The surface covered by this nanobody lay across several helices, their adjoining loops and the C-terminal end of a bacterial glucose-1-phosphate thymidylyltransferase. All structures and binding effects described here were computed, and none was measured.

Target sequence: MLYGSIPAGGLGTRLQPIGFSKELAPVNGRAVIEYLIERLLLAGVDKIFINTAEDKTDLIRYLSTKSIYKDNLIYLVRERRGLLDGIVKPAEFLRSDDELFFGLPDTIWYPATAYQKVRAQKGNLVLGLFDTGTPERFDSVVTDSNNKILSIDVKVAHPKTKWTWAIGKLKVGIVPELVRLAQAQTGTPLFGSAMHAYSIASPSFGVKIEDSSCLDIGEPRDYRIAEQFVHDHAQ

Starting nanobody: QLQLVESGGGLVQAGGSMRLSCAASGSLHRGDAGWHRQAPGKQRELVAAIDGGDIFYDDSVKGRFTISRDNTKNTVYLQMNSLKVEDTAVYYCARVNILGPPGLYWGQGTQVTVSS

Backbone model:
């Protein structure tokens, strides 16, 4: 079975005066997270976990009552434990041969069909790679000519490649090993670093999405850029 | 409101051919279209997708099925050749509407039955 997993428990800047979850930032009349939900649905992923925290009740309320995708969503509410945990939370309810399709809920990317290329690549860990134009803001991924991941650099100032992940899929059965690899790291375990360590021990794949673009919404100025970005791709 | 109408389904013998059509009424679509199918008791699966000039096929249909789009008629097609019994399913058209109201829209589905 294919399931979506959206890590939506992250701390975001609340916008005044009401304050709201960053995943609800409006872009062209829709919450930014709905772009990712739509892209998962377009790829045939009909059951999508929204993994969030207790203090994000505005996110749950909006998605469960106002979103046109409300009937496709399953909510997991747990204490925050970082991005890896936020992606793999559904695994304890799933079979080892199930797949989790994941993405970053504060990003918008094109082509909107990029998950189809991820789905088509066989592997226990597969990343969809985008040309963001700003690879230092993301985790950059080096691959060989057969799409095999050679390394993942977590937000380095001088990335070795322009290709960065924003989406991926994983077999549920690899989750215990990903968690062990993350726990073996000194300092705060990062999802990109856990995936790097996993890819050294077990073949993993990165699929370059040619002629792609990806925008993250991390600052208020990004909202205007995001509106124009969506508008330009509507033409 | 955007509405999608599938047509062209029905009964066909294995090895035969069939063409599905998905006509959209209402707003123009930009870029994204797809065909999905769902066999009884199975999860809906993506069959083919088109985004601009970028085309995807599931491995199970590659070389046998062809997705195409006619933007002047607001219509997406699925040409299905060398049909197999395992192609039996309800086929759904999916279109992304970028201009209001934005979102992903599904047709009602058309039954394709491939007999041995």
């Amino acid at each position: 079975m294919l399931y979506g997993s959206i890590p939506a428990g992250g701390l975001g800047t609340r916008l005044q005066p009401i304050g709201f979850s960053k995943e609800l930032a409006p872009v062209n009349g829709r919450a930014v997270i709905e772009y990712l939900i739509e892209r998962l649905l377009l790829a045939g992923v009909d059951k999508i976990f929204i993994n969030t925290a207790e203090d994000k009740t505005d996110l749950i309320r909006y998605l469960s009552t106002k979103s046109i995708y409300k009937d496709n969503l399953i909510y997991l509410v747990r204490e925050r434990r970082g991005l890896l945990d936020g992606i793999v939370k559904p695994a304890e309810f799933l079979r080892s041969d199930d797949e989790l399709f994941f993405g970053l809920p504060d990003t918008i990317w094109y082509p909107a069909t990029a998950y189809q290329k991820v789905r088509a690549q066989k592997g226990n860990l597969v990343l969809g790679l985008f040309d963001t134009g700003t690879p230092e803001r993301f985790d950059s991924v080096v691959t060989d000519s057969n799409n095999k991941i050679l390394s993942i650099d977590v937000k380095v100032a001088h990335p070795k490649t322009k290709w960065t992940w924003a989406i991926g899929k994983l077999k549920v059965g690899i989750v215990p090993e990903l968690v062990r690899l993350a726990q073996a790291q000194t300092g705060t375990p990062l999802f990109g670093s856990a995936m790097h360590a996993y890819s050294i021990a077990s073949p993993s794949f990165g699929v370059k999405i040619e002629d792609s673009s990806c925008l993250d919404i991390g600052e208020p100025r990004d909202y205007r850029i995001a509106e124009q970005f969506v508008h330009d791709h509507a033409q | 409101q955007l509405q999608l109408v599938e047509s062209g389904g029905g009964l066909v013998q294995a090895g035969g051919s069939m063409r599905l059509s998905c006509a959209a009424s209402g707003s123009l679509h930009r870029g994204d279209a797809g065909w999905h199918r769902q066999a009884p008791g199975k999860q809906r699966e993506l069959v083919a997708a088109i985004d601009g000039g970028d085309i995807f096929y599931d491995d199970s249909v590659k070389g046998r099925f062809t997705i195409s789009r006619d933007n002047t008629k607001n219509t997406v097609y699925l040409q299905m050749n060398s049909l197999k019994v395992e192609d039996t399913a309800v086929y759904y058209c999916a279109r992304v509407n970028i201009l209001g109201p934005p979102g992903l829209y599904w047709g009602q589905g058309t039954q394709v039955t491939v007999s041995s």

Numbering is sequential along each chain, not by an antibody scheme. Each trial was built on and compared with the reference, the best design up to that point.

Trial 1 was Ala49Val + Leu104Ile. In CDR2, Ala49 rested against target Gln116. In CDR3, Leu104 contacted target Leu41, Leu42 and Tyr69, with a backbone hydrogen bond to the last. The variant scored far below the reference. It could not be placed reliably, and branching near the backbone may have fitted poorly at either site.

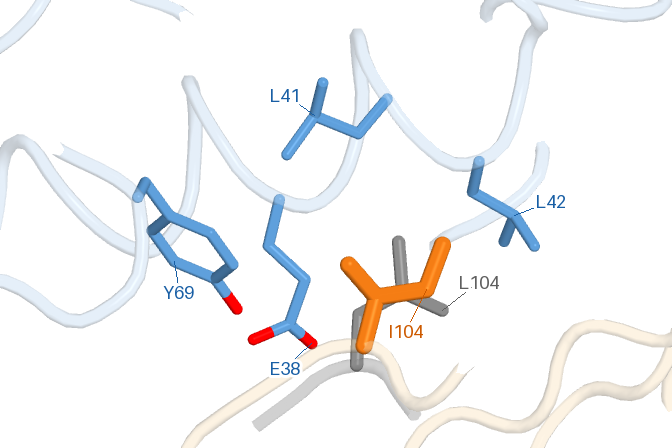
Leu104Ile near target Glu38, Leu41, Leu42 and Tyr69, with the old side chain gray, the new one orange and target residues blue. The close-ups each come from a single predicted structure, whose polar contacts are dashed; the text counts only contacts that most of the models share.

Trial 2, Arg30Tyr + Leu104Arg, replaced the same leucine and a CDR1 arginine that grazed target Ala234. Predicted affinity decreased sharply. No dependable binding mode emerged, but a charge beside two target leucines was a plausible liability.

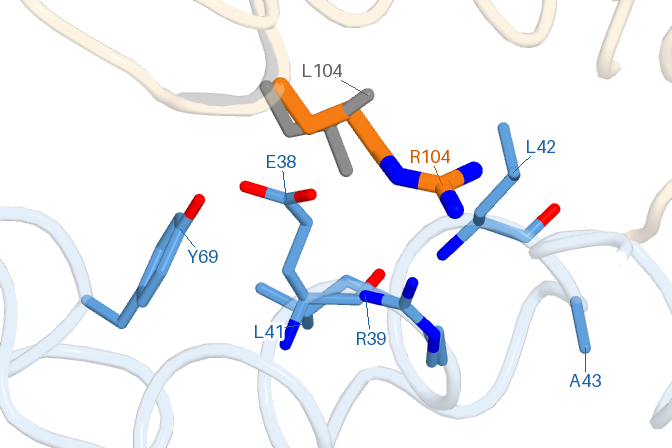
Leu104Arg laid onto the earlier design's pose, near target Arg39, Leu41, Leu42 and Tyr69.

Trial 3 made Ile98Glu + Gly100Gln in CDR3, where Ile98 touched target Ala234 and Gly100 had no consistent partner. Predicted affinity increased, and this became the reference. Glu98 formed salt bridges with target Arg30 and Arg39, a hydrogen bond to target Tyr110 and a backbone hydrogen bond to target Asn28. Elsewhere, binder Asp58 paired with target Arg119, while binder Leu104 left target Tyr69. Since Gln100 found no partner, the glutamate's polar contacts were the likelier cause, though this was not isolated.

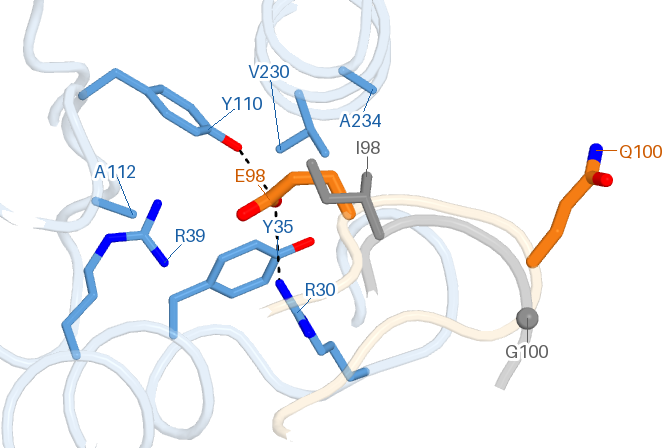
Ile98Glu + Gly100Gln near target Arg30, Arg39, Tyr110 and Ala234.

Trial 4 was Asn97Asp + Leu99Pro, also in CDR3. Asn97 brushed target Arg30, and Leu99 lay against target His231 and Ala234. The pair scored far below the reference. Neither new residue held a contact, and binder Glu98 lost its backbone bond to target Asn28. Proline may have both removed useful packing and distorted the loop.

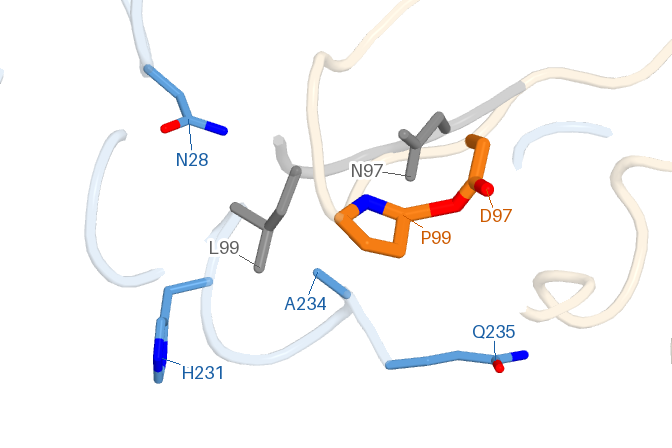
Asn97Asp + Leu99Pro near target Asn28, His231 and Ala234.

Trial 5 combined Phe56Ala + Pro102Trp. Phe56 in CDR2 covered target Gln116 and Arg119, while Pro102 in CDR3 met target Arg30. A large decrease in predicted affinity followed. The complex was too uncertain for contacts to explain it.

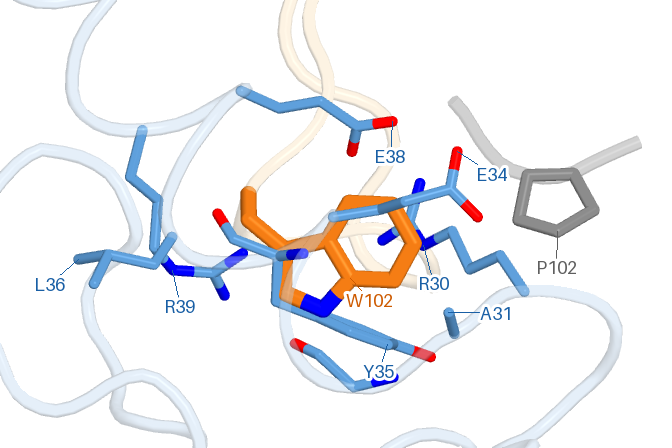
Pro102Trp laid onto the earlier design's pose, near target Arg30, Tyr35, Glu38 and Arg39.

Trial 6, Glu98Asn + Gly103Tyr, altered the glutamate bridging two target arginines and a CDR3 glycine that skimmed target Arg30 and Glu38. It scored far below the reference, with no trustworthy placement. Asparagine may have been too short to reach the glutamate's partners, or tyrosine too bulky for the glycine's space.

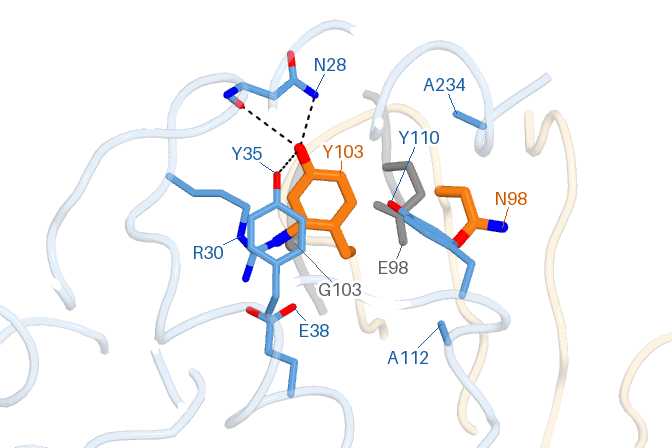
Glu98Asn + Gly103Tyr near target Asn28, Arg30, Glu38 and Tyr110.

Trial 7 made His29Asp + Asp32Ala in CDR1, where neither residue held a lasting contact in the reference. The variant scored above it, and both changes were carried forward. Asp29 settled against target Ala234, Ala32 lightly touched target Leu42, Ala112 and Thr113, and binder Asp51 regained a hydrogen bond to the target Ala112 backbone. Removing a charge from a largely nonpolar spot may have helped, as may the new contact at position 29.

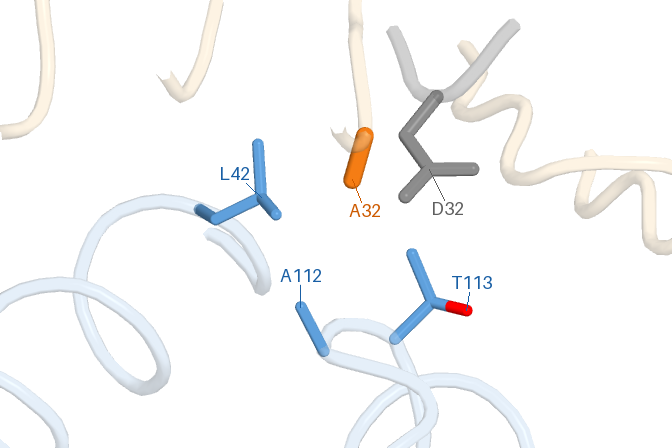
Asp32Ala near target Leu42, Ala112 and Thr113.

Trial 8 was Asp58Ser + Asn97Pro. Asp58 in CDR2 formed a salt bridge with target Arg119, and Asn97 just reached target Arg30. Predicted affinity was essentially unchanged, so the reference stayed. The bridge disappeared and Pro97 kept the faint contact, while binder Asp54 gained a hydrogen bond to target Thr113. The bridge was apparently dispensable, or its loss was offset.

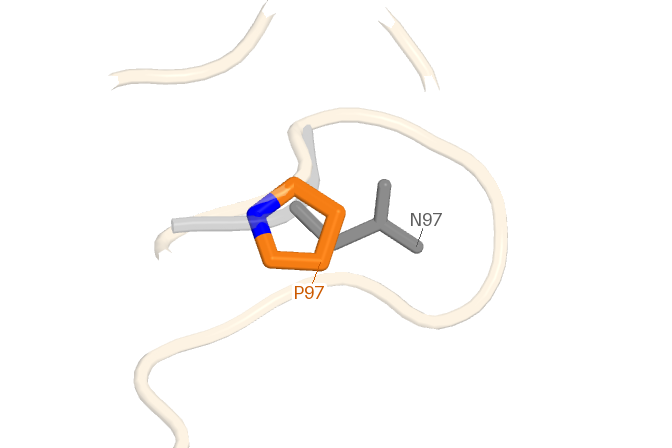
Asn97Pro, with no target residue close enough to be drawn.

Trial 9, Leu99Gly + Pro102Phe, replaced the leucine on target His231 and Ala234 and the proline on target Arg30. Predicted affinity decreased. Phe102 reached target Asn28 and Val230, but Gly99 held no contact, and binder Glu98 lost its bonds to target Asn28 and Arg30. The ring's new packing probably did not repay those losses.

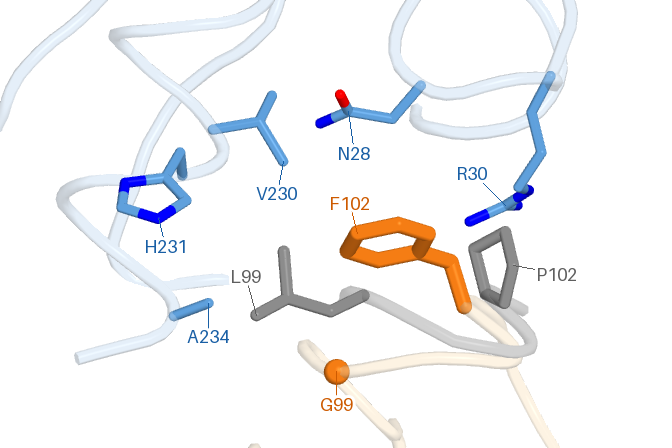
Leu99Gly + Pro102Phe near target Asn28, Arg30, Val230, His231 and Ala234.

Trial 10 introduced Gly103Trp + Leu104His. Gly103 sat at the edge of target Arg30 and Glu38, and Leu104 now leaned on target Glu38 and Leu41. This design scored far below the reference. Its position on the target was unresolved, but crowding at 103 or a more polar side chain at 104 could have been responsible.

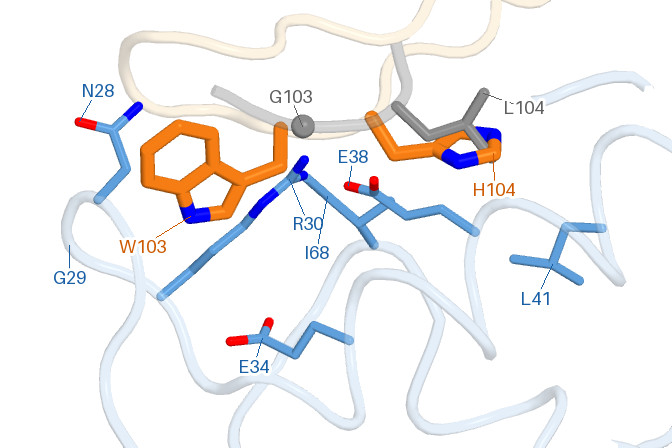
Gly103Trp + Leu104His near target Arg30, Glu38, Leu41 and Ile68.

Trial 11 was Val96Ile + Gln100Gly in CDR3. Val96 contacted target Leu42, and Gln100 grazed target Asn28. The variant scored above the reference and replaced it. Ile96 lay against target Glu38, and Gly100 had no regular partner. Binder Arg30 gained a backbone-to-backbone hydrogen bond with target Ala234, and binder Asp51 and Asp54 met target Pro111, although binder Glu98 lost its bonds to target Asn28 and Arg30. The larger aliphatic group or the more flexible loop may have let the other CDRs seat better.

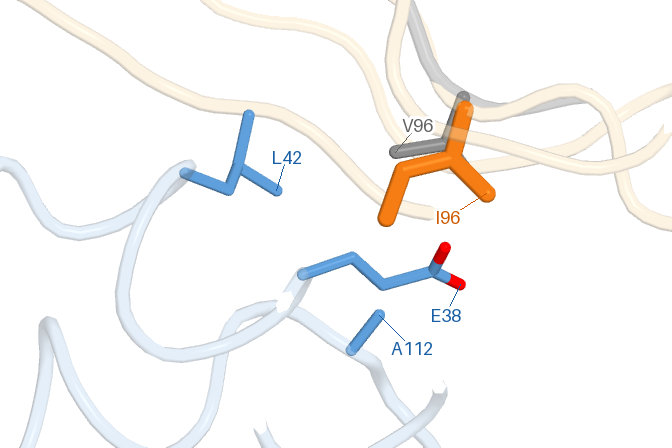
Val96Ile near target Glu38, Leu42 and Ala112.

Trial 12 made Asp29Phe + Gly34Arg in CDR1, where Asp29 touched target Ala234 and Gly34 brushed target Leu42. Predicted affinity decreased greatly. Phe29 had no stable contact. Arg34 hydrogen-bonded to the target Leu42 backbone, while binder framework residue His36 lost its own bond there and binder Arg30 lost its bond to target Ala234. The long side chain may have displaced an existing interaction.

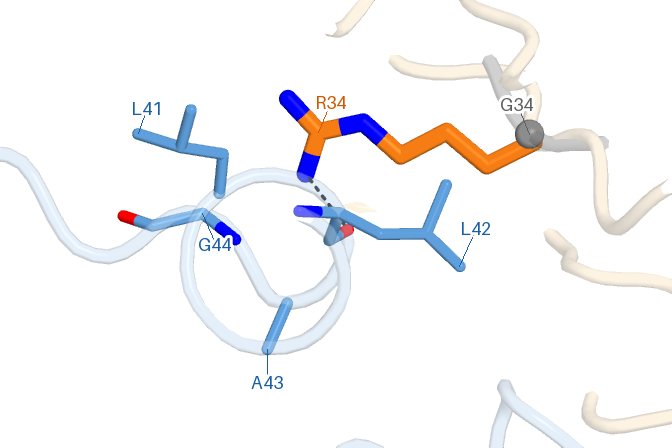
Gly34Arg near target Leu41, Leu42, Ala43 and Gly44.

Trial 13, Gly34Ser + Asp51Phe, changed that glycine and a CDR2 aspartate, which contacted target Pro111 and Thr113 and hydrogen-bonded to target His233 and the Ala112 backbone. It scored below the reference. Ser34 pressed against target Leu42, and Phe51 spread over target Tyr110 through Thr113 without the hydrogen bonds. Extra packing seemed a poor substitute for them.

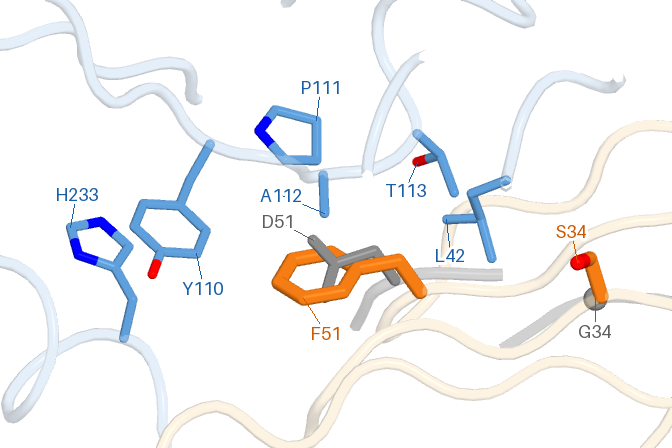
Gly34Ser + Asp51Phe near target Leu42, Tyr110, Pro111, Ala112, Thr113 and His233.

Trial 14 was Phe56Asn + Glu98Gln. Phe56 rested on target Gln116. Glu98 hydrogen-bonded to target Tyr110 and touched target Val230 and Ala234, but sat near the like charge of target Glu38. The variant scored about level with the reference and was not kept. Asn56 retained its contact and added a hydrogen bond to target Lys117, while Gln98 bonded to target Tyr110 and the His233 backbone. Reach and hydrogen bonding may therefore have mattered more than charge at position 98.

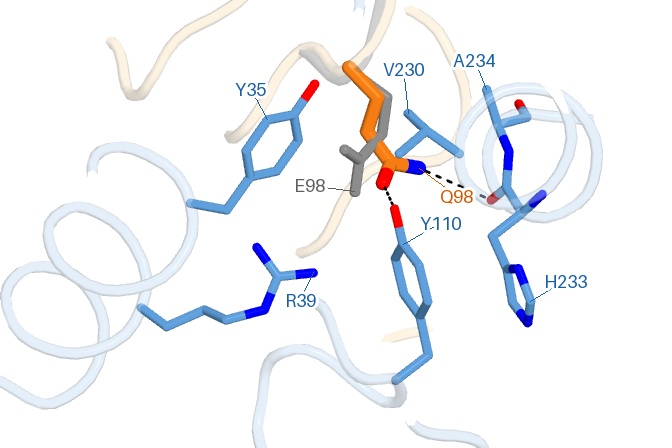
Glu98Gln near target Arg39, Tyr110, His233 and Ala234.

Trial 15, Gly34Leu + Asp51Tyr, again replaced the glycine beside target Leu42 and the aspartate bonded to target Ala112 and His233. Predicted affinity decreased steeply. Leu34 contacted target Leu42 and Tyr51 bonded to the target Gln235 backbone, but the nanobody shifted, losing its hydrogen bonds to the backbones of target Leu42 and Ala234. Added bulk at one or both sites probably forced the move.

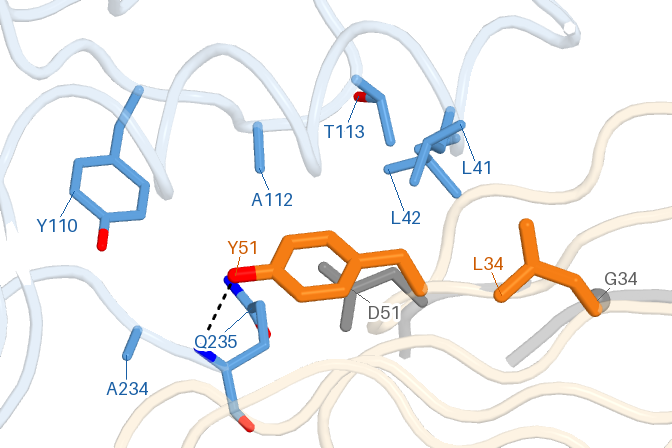
Gly34Leu + Asp51Tyr near target Leu42, Ala112, Thr113 and Gln235, with the old binder laid onto the new pose.

The best design overall came from trial 11. It differed from the start by His29Asp + Asp32Ala + Val96Ile + Ile98Glu, with position 100 back at glycine. It scored far above the start, and its interface was predicted with confidence.

Final nanobody: QLQLVESGGGLVQAGGSMRLSCAASGSLDRGAAGWHRQAPGKQRELVAAIDGGDIFYDDSVKGRFTISRDNTKNTVYLQMNSLKVEDTAVYYCARINELGPPGLYWGQGTQVTVSS

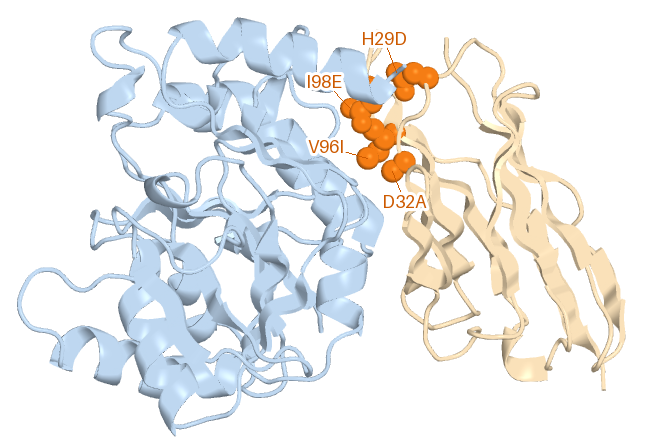
The whole final complex, with the target pale blue, the binder pale orange and side chains that differ from the start as orange spheres.

In CDR3, the predictions favored aliphatic side chains around one long polar residue: Ile96 against target Glu38, Leu99 against target His231 and Ala234, Leu104 against target Leu41, Leu42 and Tyr69, and glutamate or possibly glutamine at 98 bonding to target Tyr110. They also favored hydrogen bonds to the target backbone from binder Arg30, His36 and Asp51, along with Asp29 and a small, neutral Ala32 in CDR1. The binder tolerated Asn56, Ser58 and Pro97 in the pairs tested.

The predictions disfavored variants that enlarged binder Gly34 or Gly103, put aromatic rings at 51 or 102, or replaced Leu99 or Leu104. Because every trial paired two changes, these preferences for individual positions remained inferences.